Designing a minibinder for a FAS1 domain

How does a small protein hold on to a surface that mixes exposed hydrocarbon, backbone polar groups and positive charge? Nonpolar side chains need cover from water, while any polar group buried with them needs a partner. That is the problem posed by this site on a FAS1 domain-containing protein from Hyphomicrobiaceae. All structures and binding outcomes here are computed, not measured.

Target sequence: MADYKKLQRFRSLMEVAGLRRKIESAGPFTIFAPTDQAILGTKLASQIDFATRNKLRRVLEDHIVVGEFSWEQLAGRRSVLISLSGSKLAIDGQVGIRIGRSRITNSDVLAANGVLHIVDAVISPRDKRAPGV

Starting binder, 93 residues: MSLAALRRRYRRLLRRLAAFRARASRRPSSDPSDADFEKEGREYNALVIEAQAIGRRILRILKRRSRRAYRRFLRRYRRKWRELRRPLRIRPA

Folding the sequences together gives this model.
């Protein structure tokens, strides 16, 4: 799996939600992994706000896309990816690559079951109604 | 399930995926109801996952039976999934 000291919280949450096993049994996937710093101060940092595994899973699934999507495929254009939760991820690749307020800081990290991109903010595709993510 | 049945199911799933992508490319970038789109998105994801699983199953069977058939199907499989991996384009406003 991806080696990343700055992704410890995201990896832990994926395990708690049972998504690590799901990702490992299928694939390939693209994961937009927020850093520990990006998670700090969001609802993902607090287990109290995630009373059910389903709510946590949905938020994490907003960061996962079926298929391999490299930097090269996303850069220089605007496109839409469909996350595992079914949400629409509007990708703006005109200047770097952004997903809403999130920006890819480290791209094309090889993972066992696909590609991982490190992002500097939690992805909130429903933005105006975000329940404190 | 037989190889013939797997191939039929695989082709059917690929046709459904192509139909979904054609419909999605015609949708304006303005946002429809998020709930309706998310339901369609989950259906699309389920089709992709199943189609890839069946394709890999076909590859396993062919690898045991015929090196030539295996290599031929593998080339088609890789080409198809490169094509289907392309992001959906956002139509200009």
């Amino acid at each position: 799996m991806a080696d990343y000291k700055k992704l410890q919280r995201f990896r832990s949450l994926m395990e708690v939600a049972g998504l690590r096993r799901k990702i490992e049994s299928a694939g390939p996937f693209t994961i937009f992994a927020p850093t520990d710093q990006a998670i700090l101060g969001t609802k993902l940092a607090s287990q109290i706000d995630f009373a059910t595994r389903n709510k946590l899973r949905r938020v994490l699934e907003d960061h996962i896309v079926v298929g391999e999507f490299s930097w090269e495929q996303l850069a220089g254009r605007r496109s839409v990816l469909i996350s595992l939760s079914g949400s629409k991820l509007a990708i703006d690749g005109q200047v770097g690559i952004r997903i809403g307020r999130s920006r890819i800081t480290n791209s094309d990290v090889l993972a066992a079951n696909g590609v991982l991109h490190i992002v500097d903010a939690v992805i909130s595709p429903r933005d105006k109604r975000a329940p404190g993510v | 399930m037989s190889l013939a049945a797997l191939r039929r199911r695989y082709r059917r799933l690929l046709r459904r995926l192509a139909a979904f992508r054609a419909r999605a490319s015609r949708r304006p970038s303005s946002d429809p109801s998020d709930a309706d789109f998310e339901k369609e998105g989950r259906e699309y994801n389920a089709l992709v996952i199943e189609a890839q699983a069946i394709g890999r199953r076909i590859l396993r069977i062919l690898k045991r039976r015929s090196r030539r058939a295996y290599r031929r199907f593998l080339r088609r499989y890789r080409r198809k999934w490169r094509e289907l991996r392309r992001p959906l384009r956002i139509r200009p406003a």

The binder lays its second helix across the site and runs a short strand beside one of the target's. Every mutation is made in the binder, and each mutant is built from and compared with the reference, the best design so far.

1. Binder Gly41, in the second helix, grazes target Ile82 and Gly86, while binder Arg86, in a loop, grazes target Phe69 and Gln73. How would G41D with R86K change the interaction? Prediction: It would weaken it. No reliable pose emerges. Aspartate may put a charge where there is little room or water, but the two mutations cannot be judged separately.

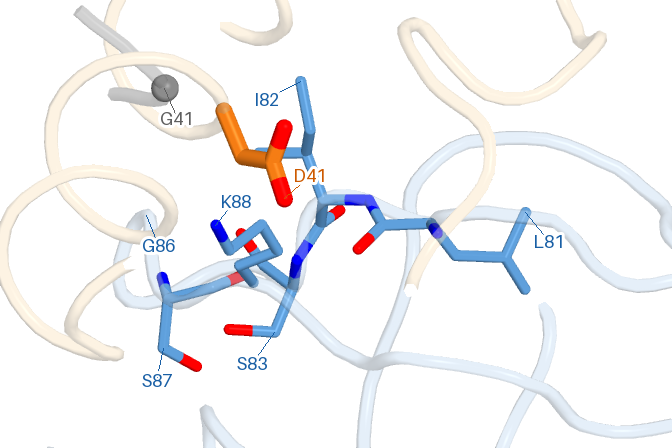
G41D overlaid on the reference pose near target Ile82 and Gly86, with the old side chain gray, the new one orange and target residues blue. These views use one predicted model apiece and draw its polar contacts as dashes; a bond that most other predictions lack is treated as absent in the text.

2. Binder Phe20, in the first helix, rests on target Ile82, and binder Arg56, in the second, hydrogen-bonds to the backbone of target Gly27. Is binding lower or higher after F20Y and R56L? Prediction: Lower. The binder's placement becomes uncertain. Leucine's side chain cannot donate that bond, and tyrosine brings a hydroxyl toward a nonpolar contact, so either could be responsible.

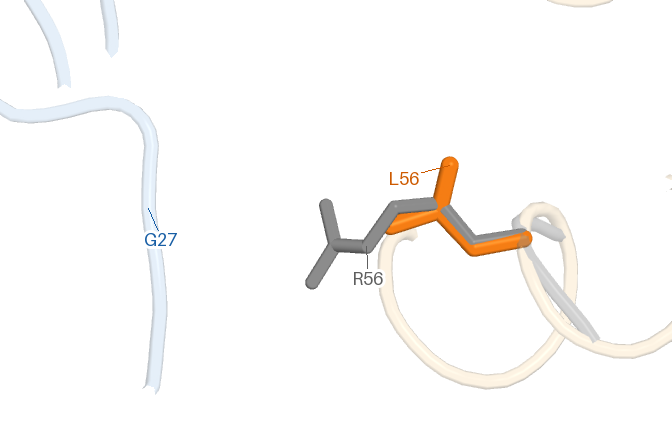
R56L overlaid on the reference pose beside target Gly27.

3. Binder Ile90, in the strand, lies against target Arg78, Ser79 and Val80, and binder Arg56 bonds to target Gly27. Weaker or stronger: the binder with R56T and I90N? Prediction: Weaker. No dependable pose is found. Threonine may be too short to replace arginine, and asparagine generally suits strands less well than isoleucine, but neither is tested alone.

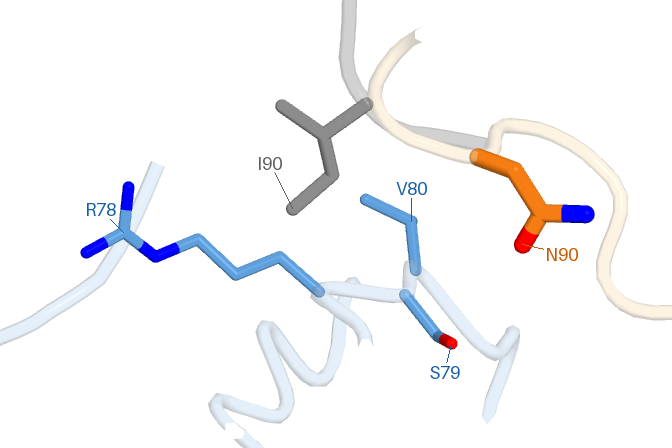
I90N beside target Arg78, Ser79 and Val80.

4. Binder Arg85, in the third helix, packs against target Glu68 and forms a salt bridge with it. Can R85S out-bind the reference? Prediction: Yes, it can. Serine only brushes target Gly67, Phe69 and Gln73, but binder Leu88 gains packing on target Val80. Removing a long side chain may let the strand settle, outweighing the salt bridge. This mutant becomes the reference.

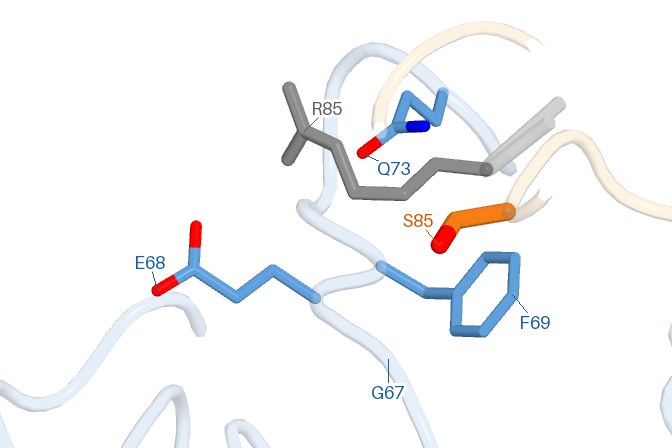
R85S among target Gly67, Glu68, Phe69 and Gln73.

5. Binder Arg27 sits in a loop and makes no lasting contact with the target. How would R27Q change the interaction? Prediction: It likely wouldn't change it. Glutamine finds no steady partner either, which probably explains the tie. The reference keeps arginine.

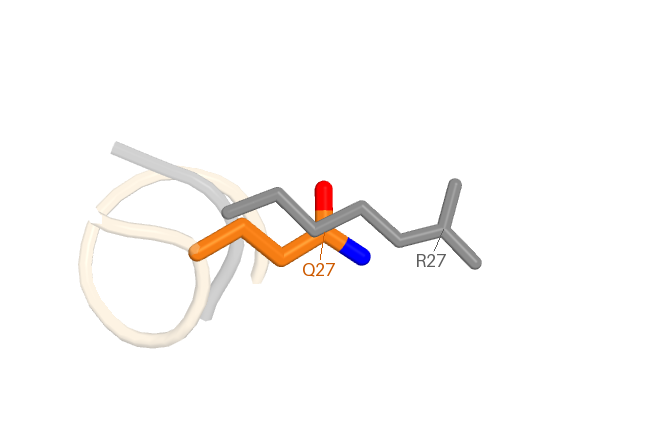
R27Q, with no target residue near enough to be drawn.

6. Binder Tyr44, in the second helix, touches target Ile82 only lightly in the reference. Is binding lower or higher after Y44G? Prediction: Much lower. The complex has no reliable pose. So light a contact hardly explains this. Glycine may loosen the helix, or the ring may support neighboring side chains.

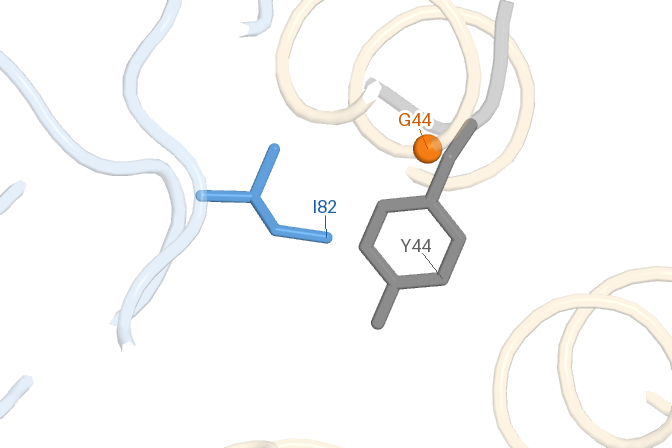
Y44G overlaid on the reference pose next to target Ile82.

7. In the second helix, binder Asn45 packs on target Val66 and Leu84 and hydrogen-bonds to the backbone of target Ser83, while binder Val48 meets target Val66. Weaker or stronger: the binder with N45A and V48F? Prediction: Stronger. Alanine keeps the contact with target Leu84, and phenylalanine covers target Val66 and Gly67. Binder Ile49, Gln52 and Pro87 also reach target Phe29, Pro28 and Gln73, respectively. Broader packing may repay the lost hydrogen bond, though the credit belongs to the pair. Both enter the reference.

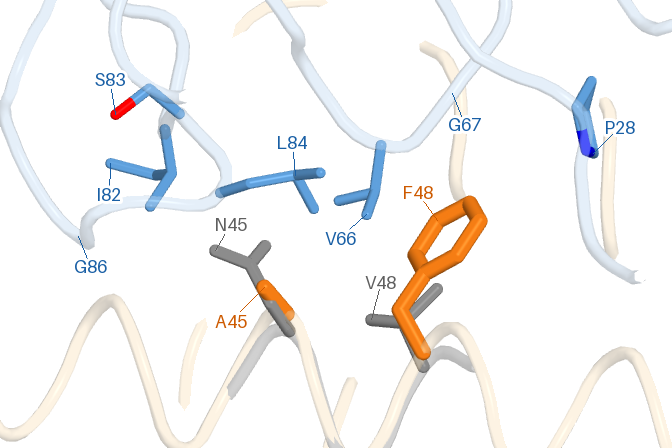
N45A and V48F near target Val66, Gly67, Ser83 and Leu84.

8. Binder Ala45 rests on target Leu84, and binder Ser85 now packs on target Glu68 and makes backbone-involving hydrogen bonds with it and target Gln73. Can A45G with S85P out-bind the reference? Prediction: No, it falls far short. No convincing pose remains. Glycine removes a packing methyl, proline removes both a hydroxyl and a backbone NH, and either could disturb its helix.

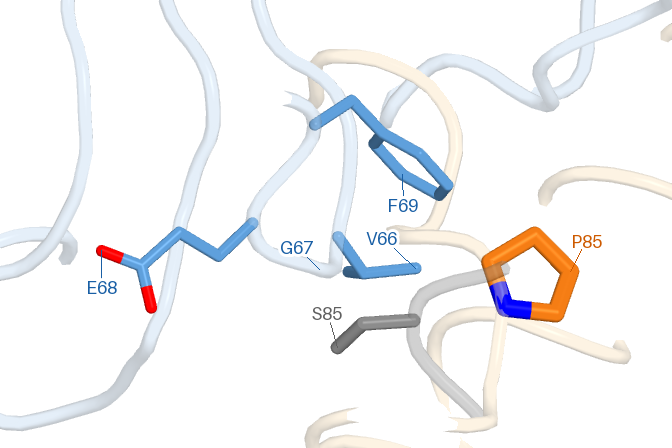
S85P overlaid on the reference pose near target Val66, Gly67, Glu68 and Phe69.

9. In the second helix, binder Phe37 packs on target Ile82 and Lys88, and binder Tyr44 on target Val66 and Ile82. How would F37Y with Y44F change the interaction? Prediction: It would weaken it greatly. Binder Phe44 keeps both contacts, but binder Tyr37 loses target Ile82, and binder Gln52 and Pro87 also lose packing. The added hydroxyl may fit poorly, although the one removed from position 44 could matter too.

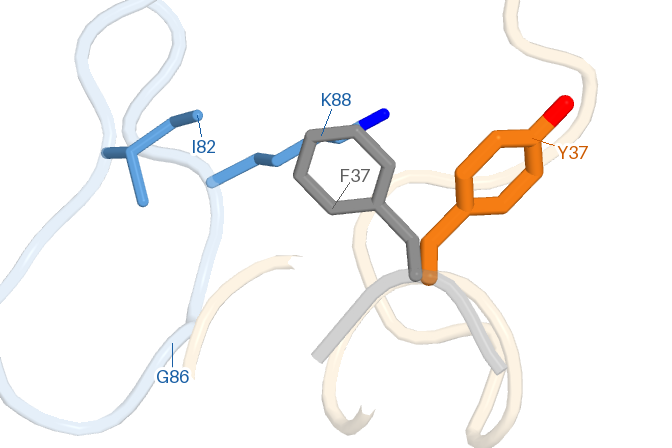
F37Y beside target Ile82, Gly86 and Lys88.

10. Binder Ala45 presents only a methyl group to target Leu84. Is binding lower or higher after A45Y? Prediction: Much lower. The mutant cannot be placed with confidence. A space that accepts asparagine or alanine is probably too tight for an aromatic ring.

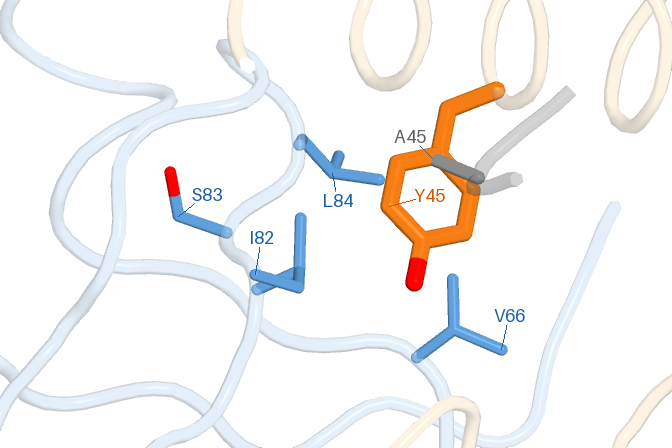
A45Y among target Val66, Ile82, Ser83 and Leu84.

11. Binder Ala45, against target Leu84, can instead give way to a flexible, charged side chain. Weaker or stronger: the binder with A45K? Prediction: Much weaker. Again there is no trustworthy pose. Burying a charge may be costly, but length alone would account for both the lysine and tyrosine results.

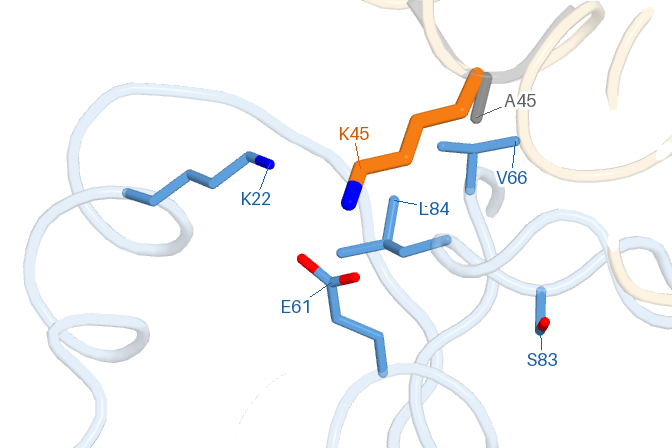
A45K overlaid on the reference pose near target Lys22, Glu61, Val66 and Leu84.

12. Binder Phe48 covers target Val66 and Gly67, while binder Arg89, in the strand, lies against the like-charged target Arg77. Can F48S with R89Y out-bind the reference? Prediction: Yes, it can. Serine still touches target Val66, and tyrosine packs on target Val80 and pairs with it backbone to backbone. Binder Pro32, Ile49 and Gln52 gain target Lys88, Leu84 and Ala26, respectively, while some contacts go, including binder Arg56's bond to target Gly27. Less repulsion and less bulk may both help. Both mutations are carried forward.

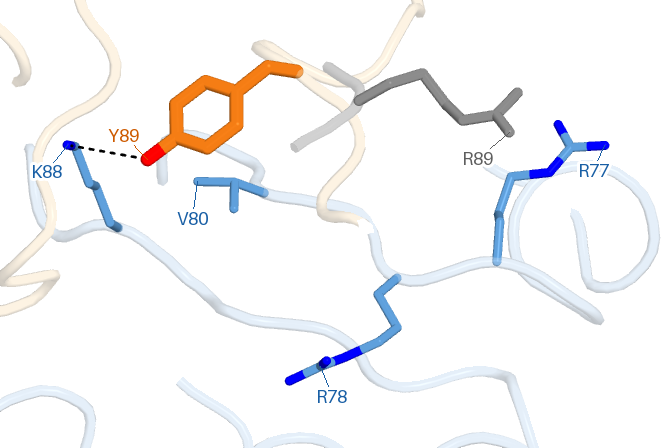
R89Y beside target Arg77, Arg78, Val80 and Lys88.

13. Binder Ser48 touches target Val66. How would S48F, with binder Tyr89 retained, change the interaction? Prediction: It would weaken it. The ring reaches target Pro28, Val66 and Gly67, yet the contacts just gained by binder Pro32, Ile49 and Gln52 disappear. Phenylalanine may prop the helix away from its better seat. Serine is favored in this background, so the gain in mutant 7 need not have come from the ring.

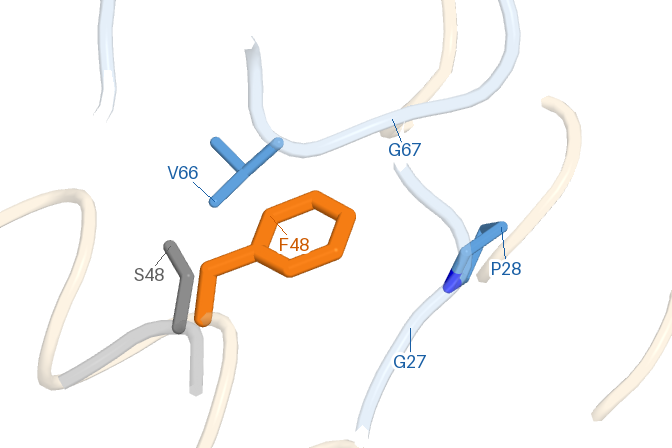
S48F near target Gly27, Pro28, Val66 and Gly67.

14. Binder Ala24, in the first helix, has no steady contact, and binder Ala53, in the second, skims target Ser25 and Ala26. Is binding lower or higher after A24L and A53Q? Prediction: Neither; essentially the same. Glutamine hydrogen-bonds to target Ser25 and leucine brushes target Ile82, but binder Phe20 and Pro32 lose their packing. Gains and losses may cancel, and the reference is unchanged.

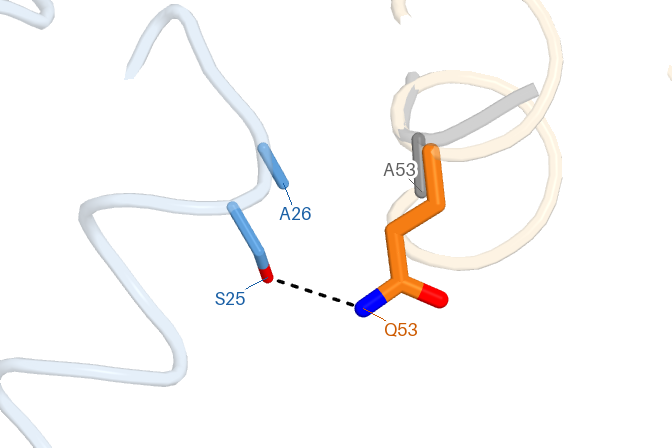
A53Q beside target Ser25 and Ala26.

15. Binder Glu38, in the second helix, forms salt bridges with target Arg58 and Arg126 and packs on target Gly86. Weaker or stronger: the binder with E38D? Prediction: Much weaker. Aspartate keeps only the bridge to target Arg126, and the binder's strand loses packing on target Arg78 and Ser79. The charge is the same, so the likely cause is reach: aspartate is one methylene shorter.

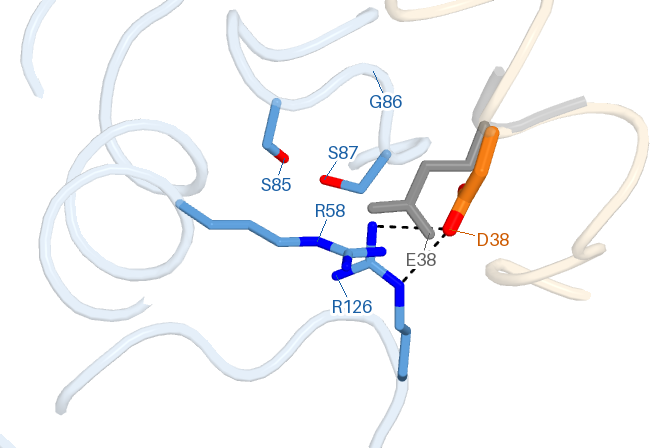
E38D near target Arg58, Gly86 and Arg126.

16. Binder Ile90 now packs on target Arg77 and Ser79. Can I90T out-bind the reference? Prediction: Yes, it can. Threonine hydrogen-bonds to both and still packs on target Ser79, while binder Asp34 gains a salt bridge with target Lys88. Threonine probably suits this polar spot because it adds a hydroxyl yet keeps the strand-favoring branched shape that asparagine lacks. The mutation is kept.

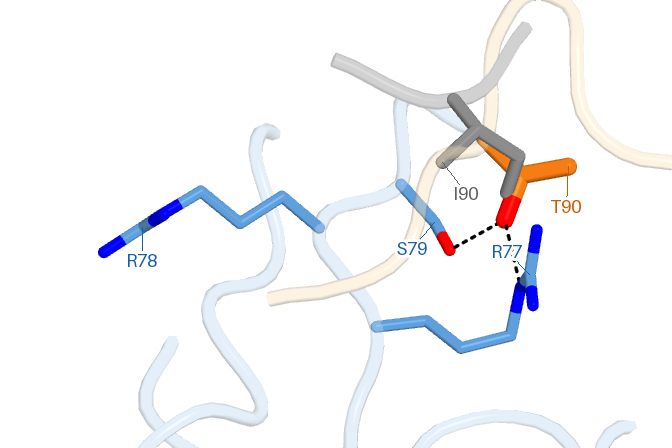
I90T beside target Arg77, Arg78 and Ser79.

Mutant 16 is the best design overall. It carries N45A, V48S, R85S, R89Y and I90T, has a confidently modelled interface, and is predicted to bind far better than the starting binder.

Final sequence: MSLAALRRRYRRLLRRLAAFRARASRRPSSDPSDADFEKEGREYAALSIEAQAIGRRILRILKRRSRRAYRRFLRRYRRKWRELSRPLYTRPA

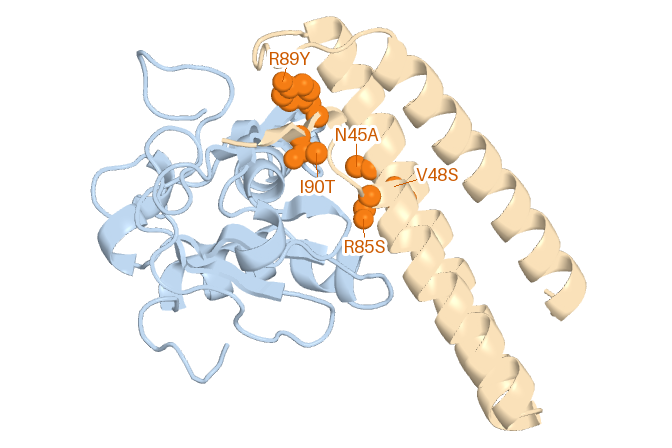
The whole final complex, with the target pale blue, the binder pale orange and side chains that differ from the start as orange spheres.

What does this target want? The predictions favor a closely seated helix with small side chains at its tight spots: alanine at binder position 45, facing target Leu84, and serine at 48, facing target Val66. Serine also outperforms arginine at binder position 85. Binder Phe20, Phe37, Tyr44 and Leu88 cover target Ile82, though only Tyr44 is tested alone. Binder position 38 calls for glutamate, long enough to reach both target Arg58 and Arg126. In the strand, binder Leu88 and Tyr89 pair with the backbone of target Val80, and position 90 prefers threonine for bonding to target Arg77 and Ser79.

The predictions argue against long or bulky residues at binder position 45, phenylalanine at 48 in the later background, glycine at 44 and a shortened acid at 38. Paired mutations suggest, less firmly, avoiding aspartate at 41, added hydroxyls at 20 and 37, proline at 85 and arginine at 89. A new local contact appears worthwhile only when the rest of the interface stays seated.